A phenylalanine on a helix of the target, the molybdopterin synthase sulfur carrier subunit, is the landmark of this site. Alongside it lie an acidic loop and strands bearing a tyrosine and a valine. The starting design, an 82-residue minibinder, meets this surface with two helices and the loop between them. Every structure and every effect on binding described here is computed, and none has been measured.

Target sequence: MNTTLNDITVRIPTPLRGLTQNKEVVYVSGKTIKELLLNLETQCPGILNRICNEKGEIRRFVNVYLNGEDIRFLNGLDTPLQQRDEVSIVPAIAGG

Starting binder: SNMEGLTESQKEKYLFLRKKLENVRKSLEAADRMAEEDPEGARSLRDALIRNFVRIVTEMRENGLPPEEFIESFEEYLRRTQ

Structure prediction before any mutation:
Amino acid sequence: MNTTLNDITVRIPTPLRGLTQNKEVVYVSGKTIKELLLNLETQCPGILNRICNEKGEIRRFVNVYLNGEDIRFLNGLDTPLQQRDEVSIVPAIAGG
Amino acid sequence: SNMEGLTESQKEKYLFLRKKLENVRKSLEAADRMAEEDPEGARSLRDALIRNFVRIVTEMRENGLPPEEFIESFEEYLRRTQ
Repeated sequence: MNTTLNDITVRIPTPLRGLTQNKEVVYVSGKTIKELLLNLETQCPGILNRICNEKGEIRRFVNVYLNGEDIRFLNGLDTPLQQRDEVSIVPAIAGG
Repeated sequence: SNMEGLTESQKEKYLFLRKKLENVRKSLEAADRMAEEDPEGARSLRDALIRNFVRIVTEMRENGLPPEEFIESFEEYLRRTQ
């Protein structure tokens, strides 16, 4: 395990684990959610397309939580991250 | 309703925080649905959502906003899922 104190814990939902070698957690660096997701793509090719659309926006059927808070209620992709933060990627039910 | 007697600024804050609490509740339902396939992920998300609920309620009280109906609903949820 190559985790550093500055890496962010990223929890991967079951439908995406085929892209993470079946890992439920990966450790990724990033100072914002956007940077984190780009670095996650580098580690797990193909995963960014499952989370974001072609315009770089998070898909409506995907929620991203920073320490249990939906980033849509923070700064979205520009939300800053701190060491030991936990980011969860979770499929959402449409409409609600 | 619960907004009676609030300033315009307080009403805006109440509506925003209420929307955040509604999202917490929907997110708890999502965590419950994933629990059979991903029990550790569900537990981790649920724990974080509970902490987030407490933070939002604390912010409501600090701003003179009435959180009681959300607290009652949340405690009922916890009893059913514990």

Each mutant is made from, and compared with, the reference: the best design so far, initially the starting binder.

## Mutant 1: N23V

Asn23, on binder helix 1, hydrogen-bonds to the target's Asp70 and rests against both that residue and Phe73. N23V vs. the reference: far weaker predicted binding. The mutant cannot be placed reliably on the target, so its contacts are unknown. Valine has no side-chain donor for Asp70, and its branched shape probably fits poorly as well. Asn23 stays.

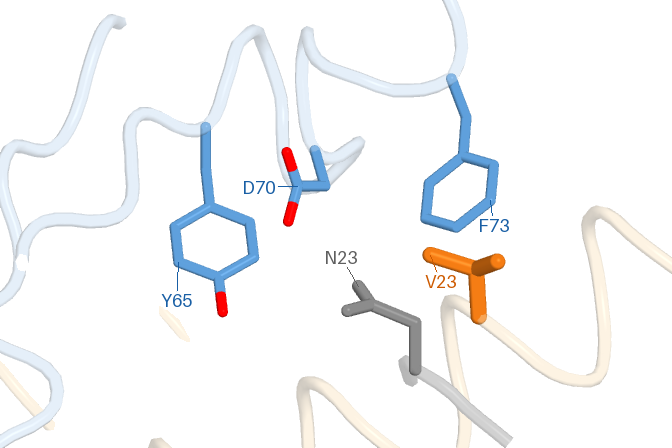
N23V near target Tyr65, Asp70 and Phe73, with the old side chain in gray, the new one in orange and target residues in blue. The close-ups each come from a single predicted structure, whose polar contacts are dashed; the text goes by what most predictions agree on, which may be fewer bonds.

## Mutant 2: K19N

Lys19, a turn earlier on helix 1, lies against the target's Phe73. As for K19N, the binder is predicted to end up binding about as well as before. Asn19 still touches the ring, which suggests that this contact needs neither the length nor the charge of lysine. The reference is unchanged.

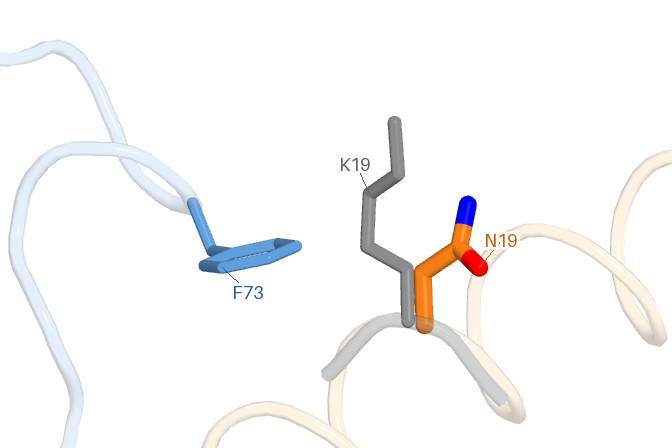
K19N beside the target's Phe73.

## Mutant 3: N23T

This swap puts a small polar residue in place of the binder's Asn23, the partner of target Asp70 and Phe73. The N23T variant looks, in the prediction, like a worse binder than the reference. No dependable arrangement of the complex emerges. Threonine can hydrogen-bond, but it is shorter than asparagine and branched like valine, so its hydroxyl may not reach Asp70. The swap is dropped.

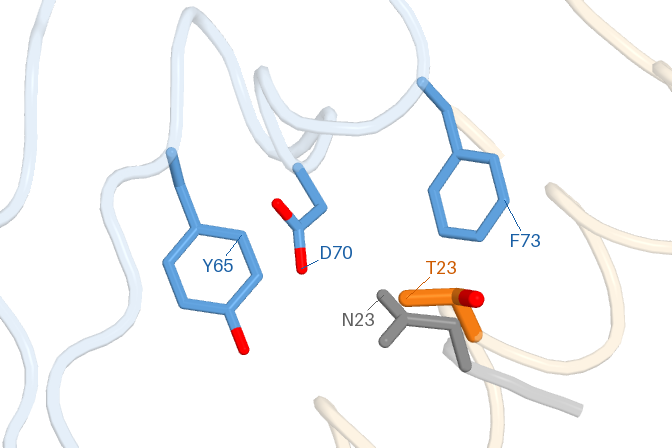
N23T with target residues Tyr65, Asp70 and Phe73.

## Mutant 4: K19E

K19E reverses the charge of the binder's Lys19, where it meets target Phe73. The binder bearing K19E is predicted to perform like the reference. Glu19 keeps the contact with the ring. With positive, neutral and negative side chains faring alike, charge seems to matter little here. Lys19 remains in the reference.

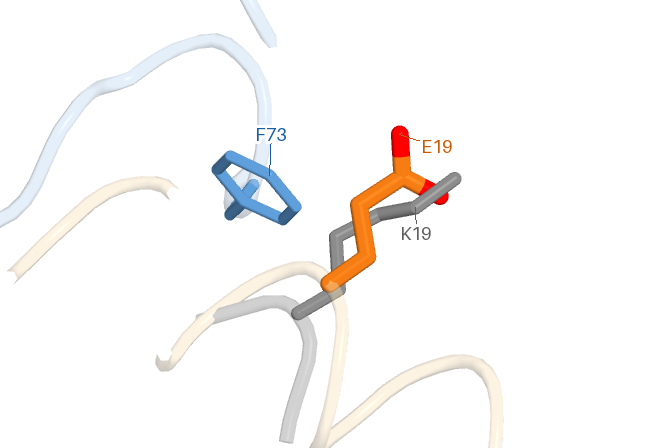
K19E next to Phe73 of the target.

## Mutant 5: S27D

Ser27, on binder helix 1, sits against the target's strand residue Tyr65 and hydrogen-bonds to it. S27D vs. the reference: much weaker, as computed. The complex is too uncertain to read contacts from. Aspartate is larger, cannot normally donate a hydrogen bond and would bring negative charge near target Asp70, any of which could be responsible. Ser27 is retained.

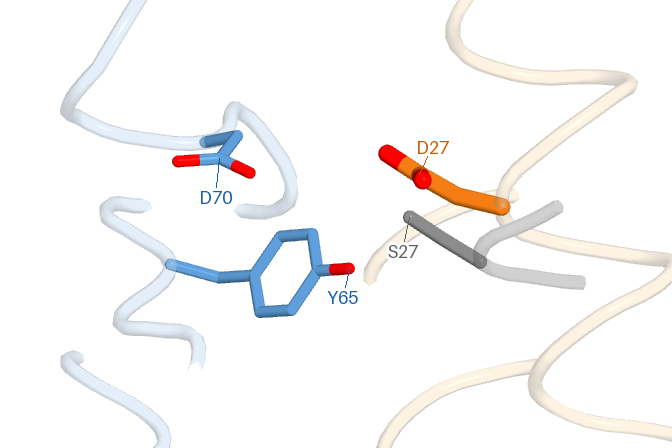
S27D with the target's Tyr65 and Asp70.

## Mutant 6: K19A

K19A trims the binder's Lys19, a neighbor of target Phe73, to a methyl group. With this swap, the binder ends up binding better in the prediction. Ala19 still meets the ring, so the contacts alone do not explain the gain. Alanine favors helices and has no flexible chain to immobilize, which may make the same contact less costly. K19A enters the reference.

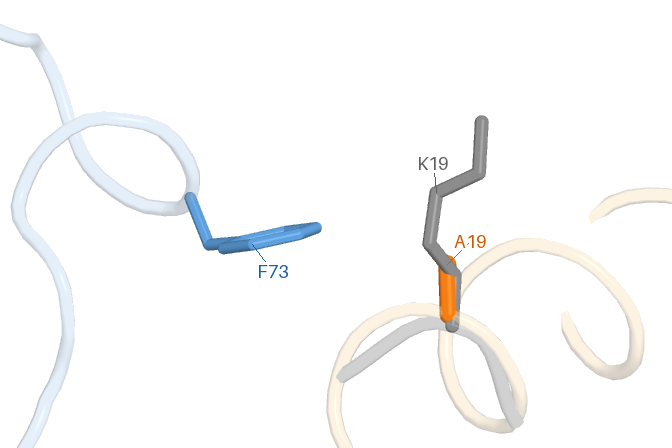
K19A alongside target Phe73.

## Mutant 7: S44I

In the new reference, Ser44 on binder helix 2 hydrogen-bonds to the target's strand residues Arg11 and Glu86, and also leans on Arg11. The modelled S44I variant looks like a worse binder than the reference. Its position on the target is unresolved. A branched hydrocarbon probably sits badly between these charged side chains. Ser44 stays.

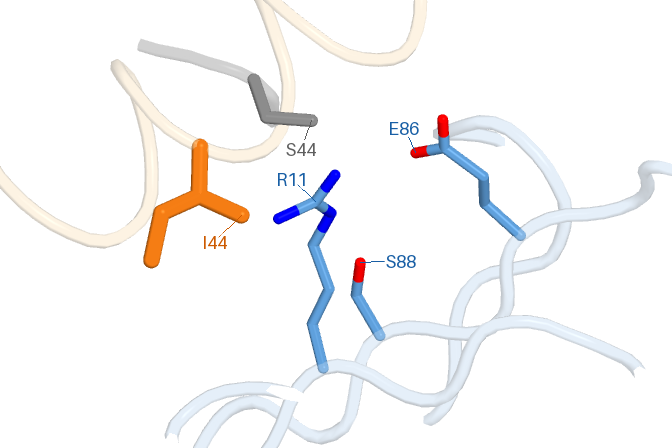
S44I among target residues Arg11, Glu86 and Ser88.

## Mutant 8: N23V

Valine again replaces the binder's Asn23, now with Ala19 present; the asparagine still bonds to target Asp70 and touches Phe73. The binder bearing N23V is computed to underperform the reference by a wide margin. Once more there is no trustworthy bound structure. The preference for asparagine apparently holds with either lysine or alanine a turn away, and the swap is discarded.

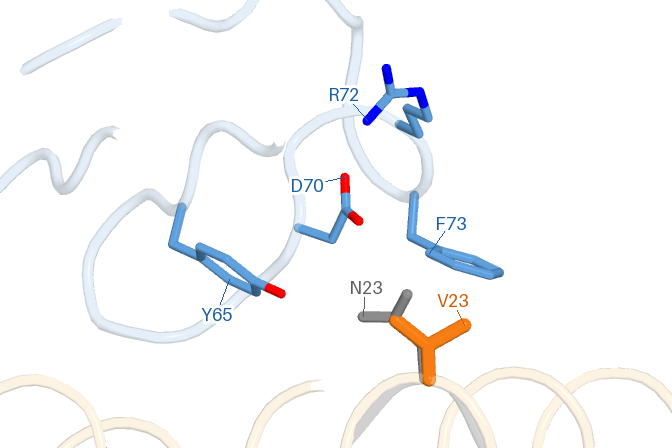
N23V with Tyr65, Asp70, Arg72 and Phe73 of the target.

## Mutant 9: N52R

Asn52, on binder helix 2, hydrogen-bonds to the backbone of Gly68 in the target's acidic loop. The N52R variant looks like a far worse binder than the reference, by prediction. Where Arg52 would lie cannot be said with confidence. Although target Glu69 offers an opposite charge nearby, a backbone partner demands precise spacing, and arginine is probably too long. Asn52 is kept.

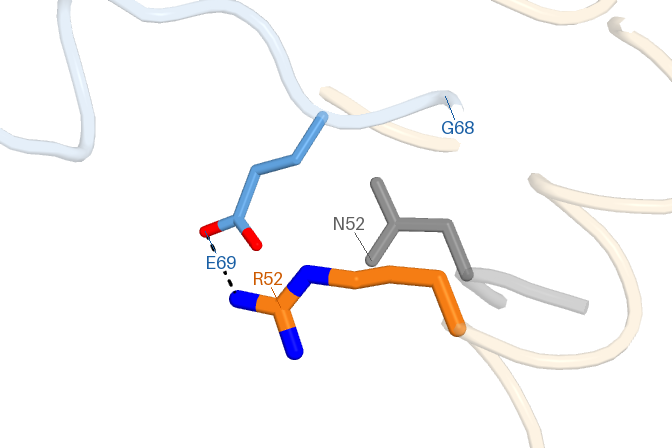
N52R near the target's Gly68 and Glu69.

## Mutant 10: A19F

A19F places an aromatic ring where the binder's Ala19 touches target Phe73. As for this swap, the binder is expected to end up binding worse. No well-defined complex is obtained, and so there is no evidence of ring stacking. The position accepts alanine and several flexible polar residues, but may lack room for a large rigid group. Ala19 stays.

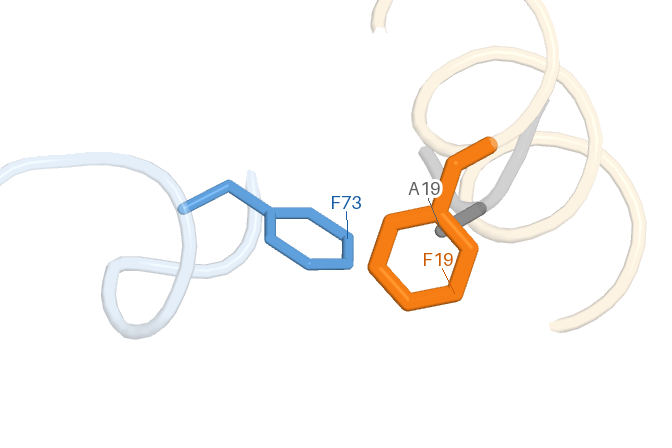
A19F beside Phe73 on the target.

## Mutant 11: S44K

Lysine replaces the binder's Ser44, the hydrogen-bond partner of target Arg11 and Glu86. S44K vs. the reference: about equivalent in predicted binding. The serine's bonds are gone, and Lys44 brings its positive charge close to that of Arg11. These contacts do not explain the even result, though a flexible chain may adapt where isoleucine cannot. The reference keeps serine.

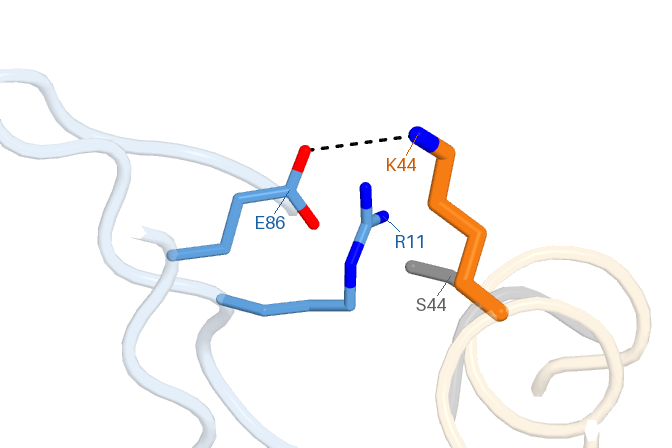
S44K with target Arg11 and Glu86.

## Mutant 12: K20A

Lys20, on binder helix 1, forms a salt bridge with the target's Glu69 and lies along Phe73. The binder bearing K20A underperforms the reference in the computation. Ala20 loses the bridge and only grazes the ring. Unlike the lysine formerly at position 19, this one appears to put its charge and length to use. It remains in place.

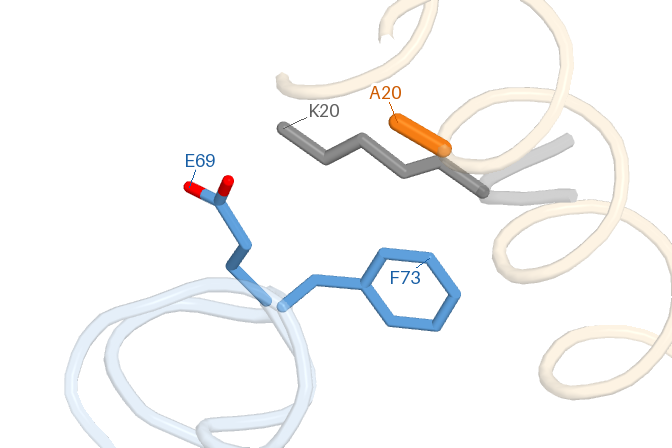
K20A near Glu69 and Phe73 of the target.

## Mutant 13: M34W

Met34, late in binder helix 1, makes only faint contact with the target's Val90. With M34W, the modelled binder ends up binding worse. Trp34 presses against target Arg11 and Val90, while the binder's Ser44 loses its hydrogen bond to Arg11. Since S44K gives up that bond at no evident cost, crowding of Arg11 by the indole may be the larger problem. Met34 stays.

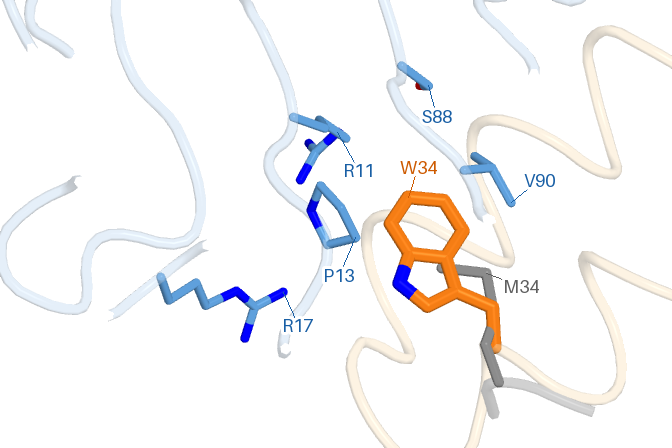
M34W among the target's Arg11, Pro13, Arg17, Ser88 and Val90.

## Mutant 14: A48G

Ala48, on binder helix 2, just brushes the target's loop residues Asn67 and Gly68. The A48G variant looks like a better binder than the reference in the prediction. Gly48 makes the same light contacts, which leave the gain unexplained. Glycine usually destabilizes a helix, but removing the methyl might let this one settle more comfortably against the loop. A48G joins K19A in the reference.

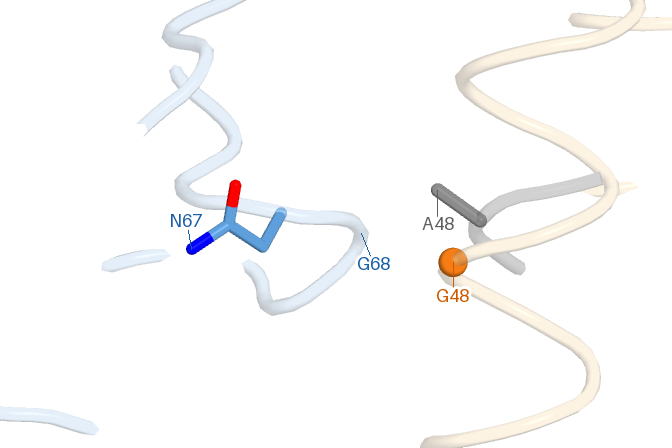
A48G beside target Asn67 and Gly68.

## Mutant 15: F16H

Phe16, on binder helix 1, sets its ring against the target's Phe73. The binder bearing F16H is predicted to underperform the reference. His16 holds no consistent contact with the target. Histidine is aromatic too, but being smaller and more polar, it probably covers Phe73 less well. Phe16 is retained.

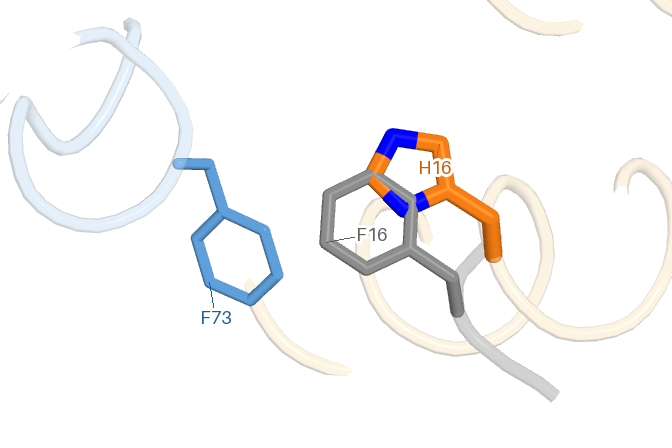
F16H with the target's Phe73.

## Mutant 16: N52S

The binder's Asn52 now touches target Glu69 in addition to bonding with the Gly68 backbone. N52S vs. the reference: weaker, as modelled. Ser52 preserves the backbone hydrogen bond but loses the contact with Glu69. Taken with N52R, this suggests that asparagine has a suitable length both to make the bond and to fill the space beside the loop. It stays.

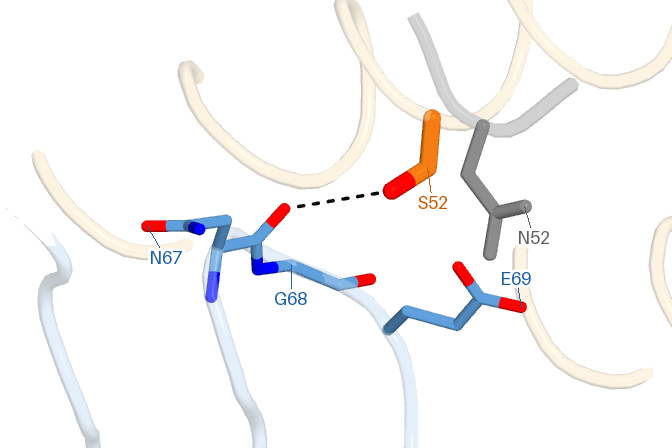
N52S near target residues Asn67, Gly68 and Glu69.

## Mutant 17: A30I

Ala30, on binder helix 1, has no lasting contact with the target. As for A30I, the binder is predicted to end up binding far better. Ile30 reaches the target's Ala92, just past the last strand, and the binder's Arg33 gains a contact with target Ala94. The larger hydrophobic side chain likely fills a gap and may help steady the target's tail. A30I is added to the reference.

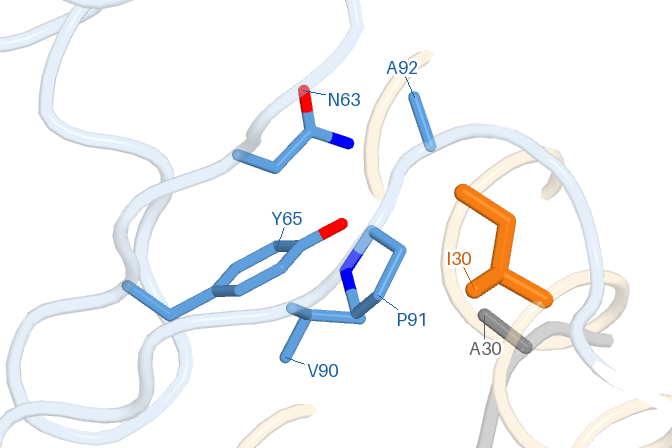
A30I among Asn63, Tyr65, Val90, Pro91 and Ala92 of the target.

## Mutant 18: S44W

Tryptophan takes the place of the binder's Ser44, which still hydrogen-bonds to target Arg11 and Glu86. The computed S44W variant looks like a worse binder than the reference. Trp44 lies against both residues but bonds to neither. Given that isoleucine also loses ground and lysine does not, hydrophobic bulk in this charged patch seems a likelier cause than the missing bonds alone. Ser44 is kept.

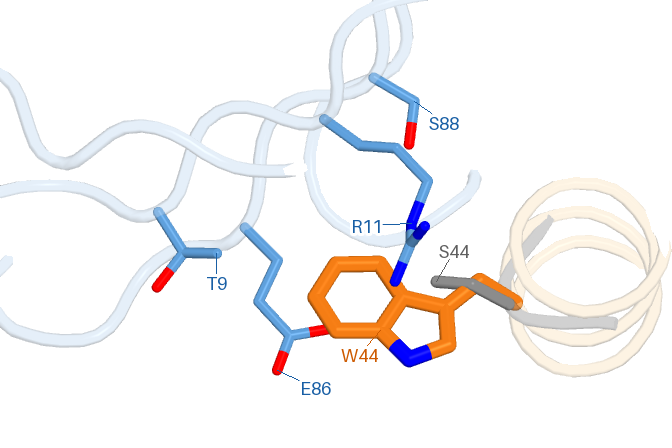
S44W with the target's Thr9, Arg11, Glu86 and Ser88.

## Mutant 19: D38N

Asp38, in the loop between binder helices 1 and 2, forms a salt bridge with the target's Arg17. The binder bearing D38N is expected to fall far short of the reference. Asn38 still hydrogen-bonds to Arg17, but without the charge pairing. Elsewhere, binder Arg33 parts from target Ala94, and binder Leu45 from target Val90. Since the swap hardly changes size, the charge probably anchors this end of the interface. Asp38 stays.

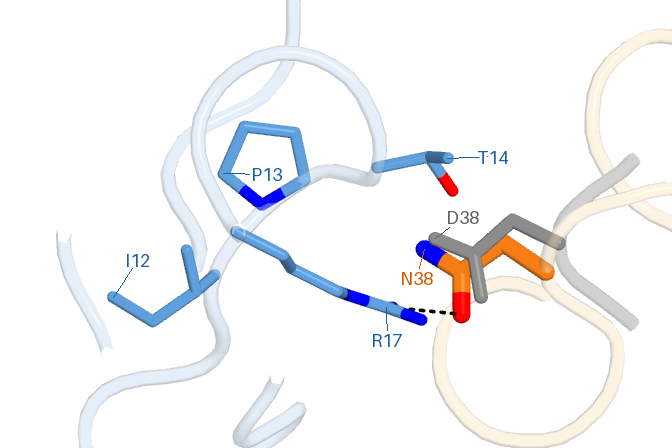
D38N near target Ile12, Pro13, Thr14 and Arg17.

## The final reference

The best design overall is mutant 17, which carries K19A/A30I/A48G. It is predicted to bind far better than the starting binder, and its interface is modelled with confidence.

Final binder: SNMEGLTESQKEKYLFLRAKLENVRKSLEIADRMAEEDPEGARSLRDGLIRNFVRIVTEMRENGLPPEEFIESFEEYLRRTQ

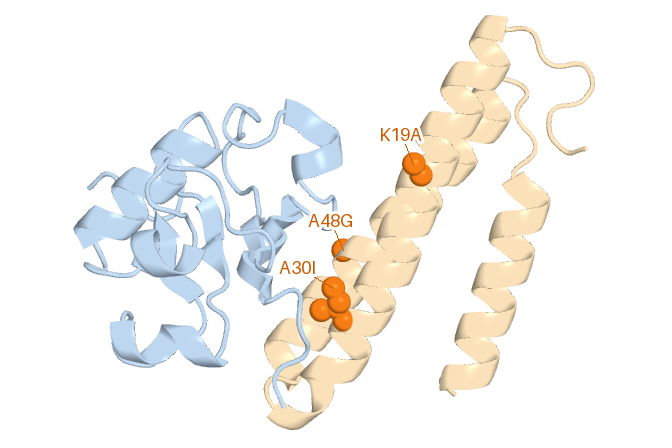
The whole final complex, with the target in pale blue, the binder in pale orange and the side chains that differ from the start as orange spheres.

## What this target wants from a binder

Around the target's Phe73 and acidic loop, the predictions favor a mixed face on binder helix 1: a hydrophobic ring at 16, a small alanine at 19, a lysine at 20 that reaches target Glu69, and an asparagine at 23 for target Asp70. Further along, they favor serine at 27 against target Tyr65 and isoleucine at 30 against target Ala92, the source of the largest predicted gain. The binder's loop does best with a negative charge at 38, opposite target Arg17.

On binder helix 2, compact residues are preferred: glycine at 48, asparagine at 52 for the backbone of target Gly68, and serine at 44, where lysine is also tolerated. The final complex also sets binder Leu45 against target Tyr65 and Val90, binder Glu37 against target Thr14, and binder Arg55 in a salt bridge with target Glu69, though no swap tests these.

The predictions argue against short branched residues at binder position 23, aspartate at 27, arginine or serine at 52, histidine at 16, and removing the charge at 20 or 38. They also disfavor large rings at 19, 34 and 44, and isoleucine at 44. Added hydrophobic bulk appears to pay where it reaches an unoccupied nonpolar surface, while the target's polar patches are better served by partners of matching length and chemistry.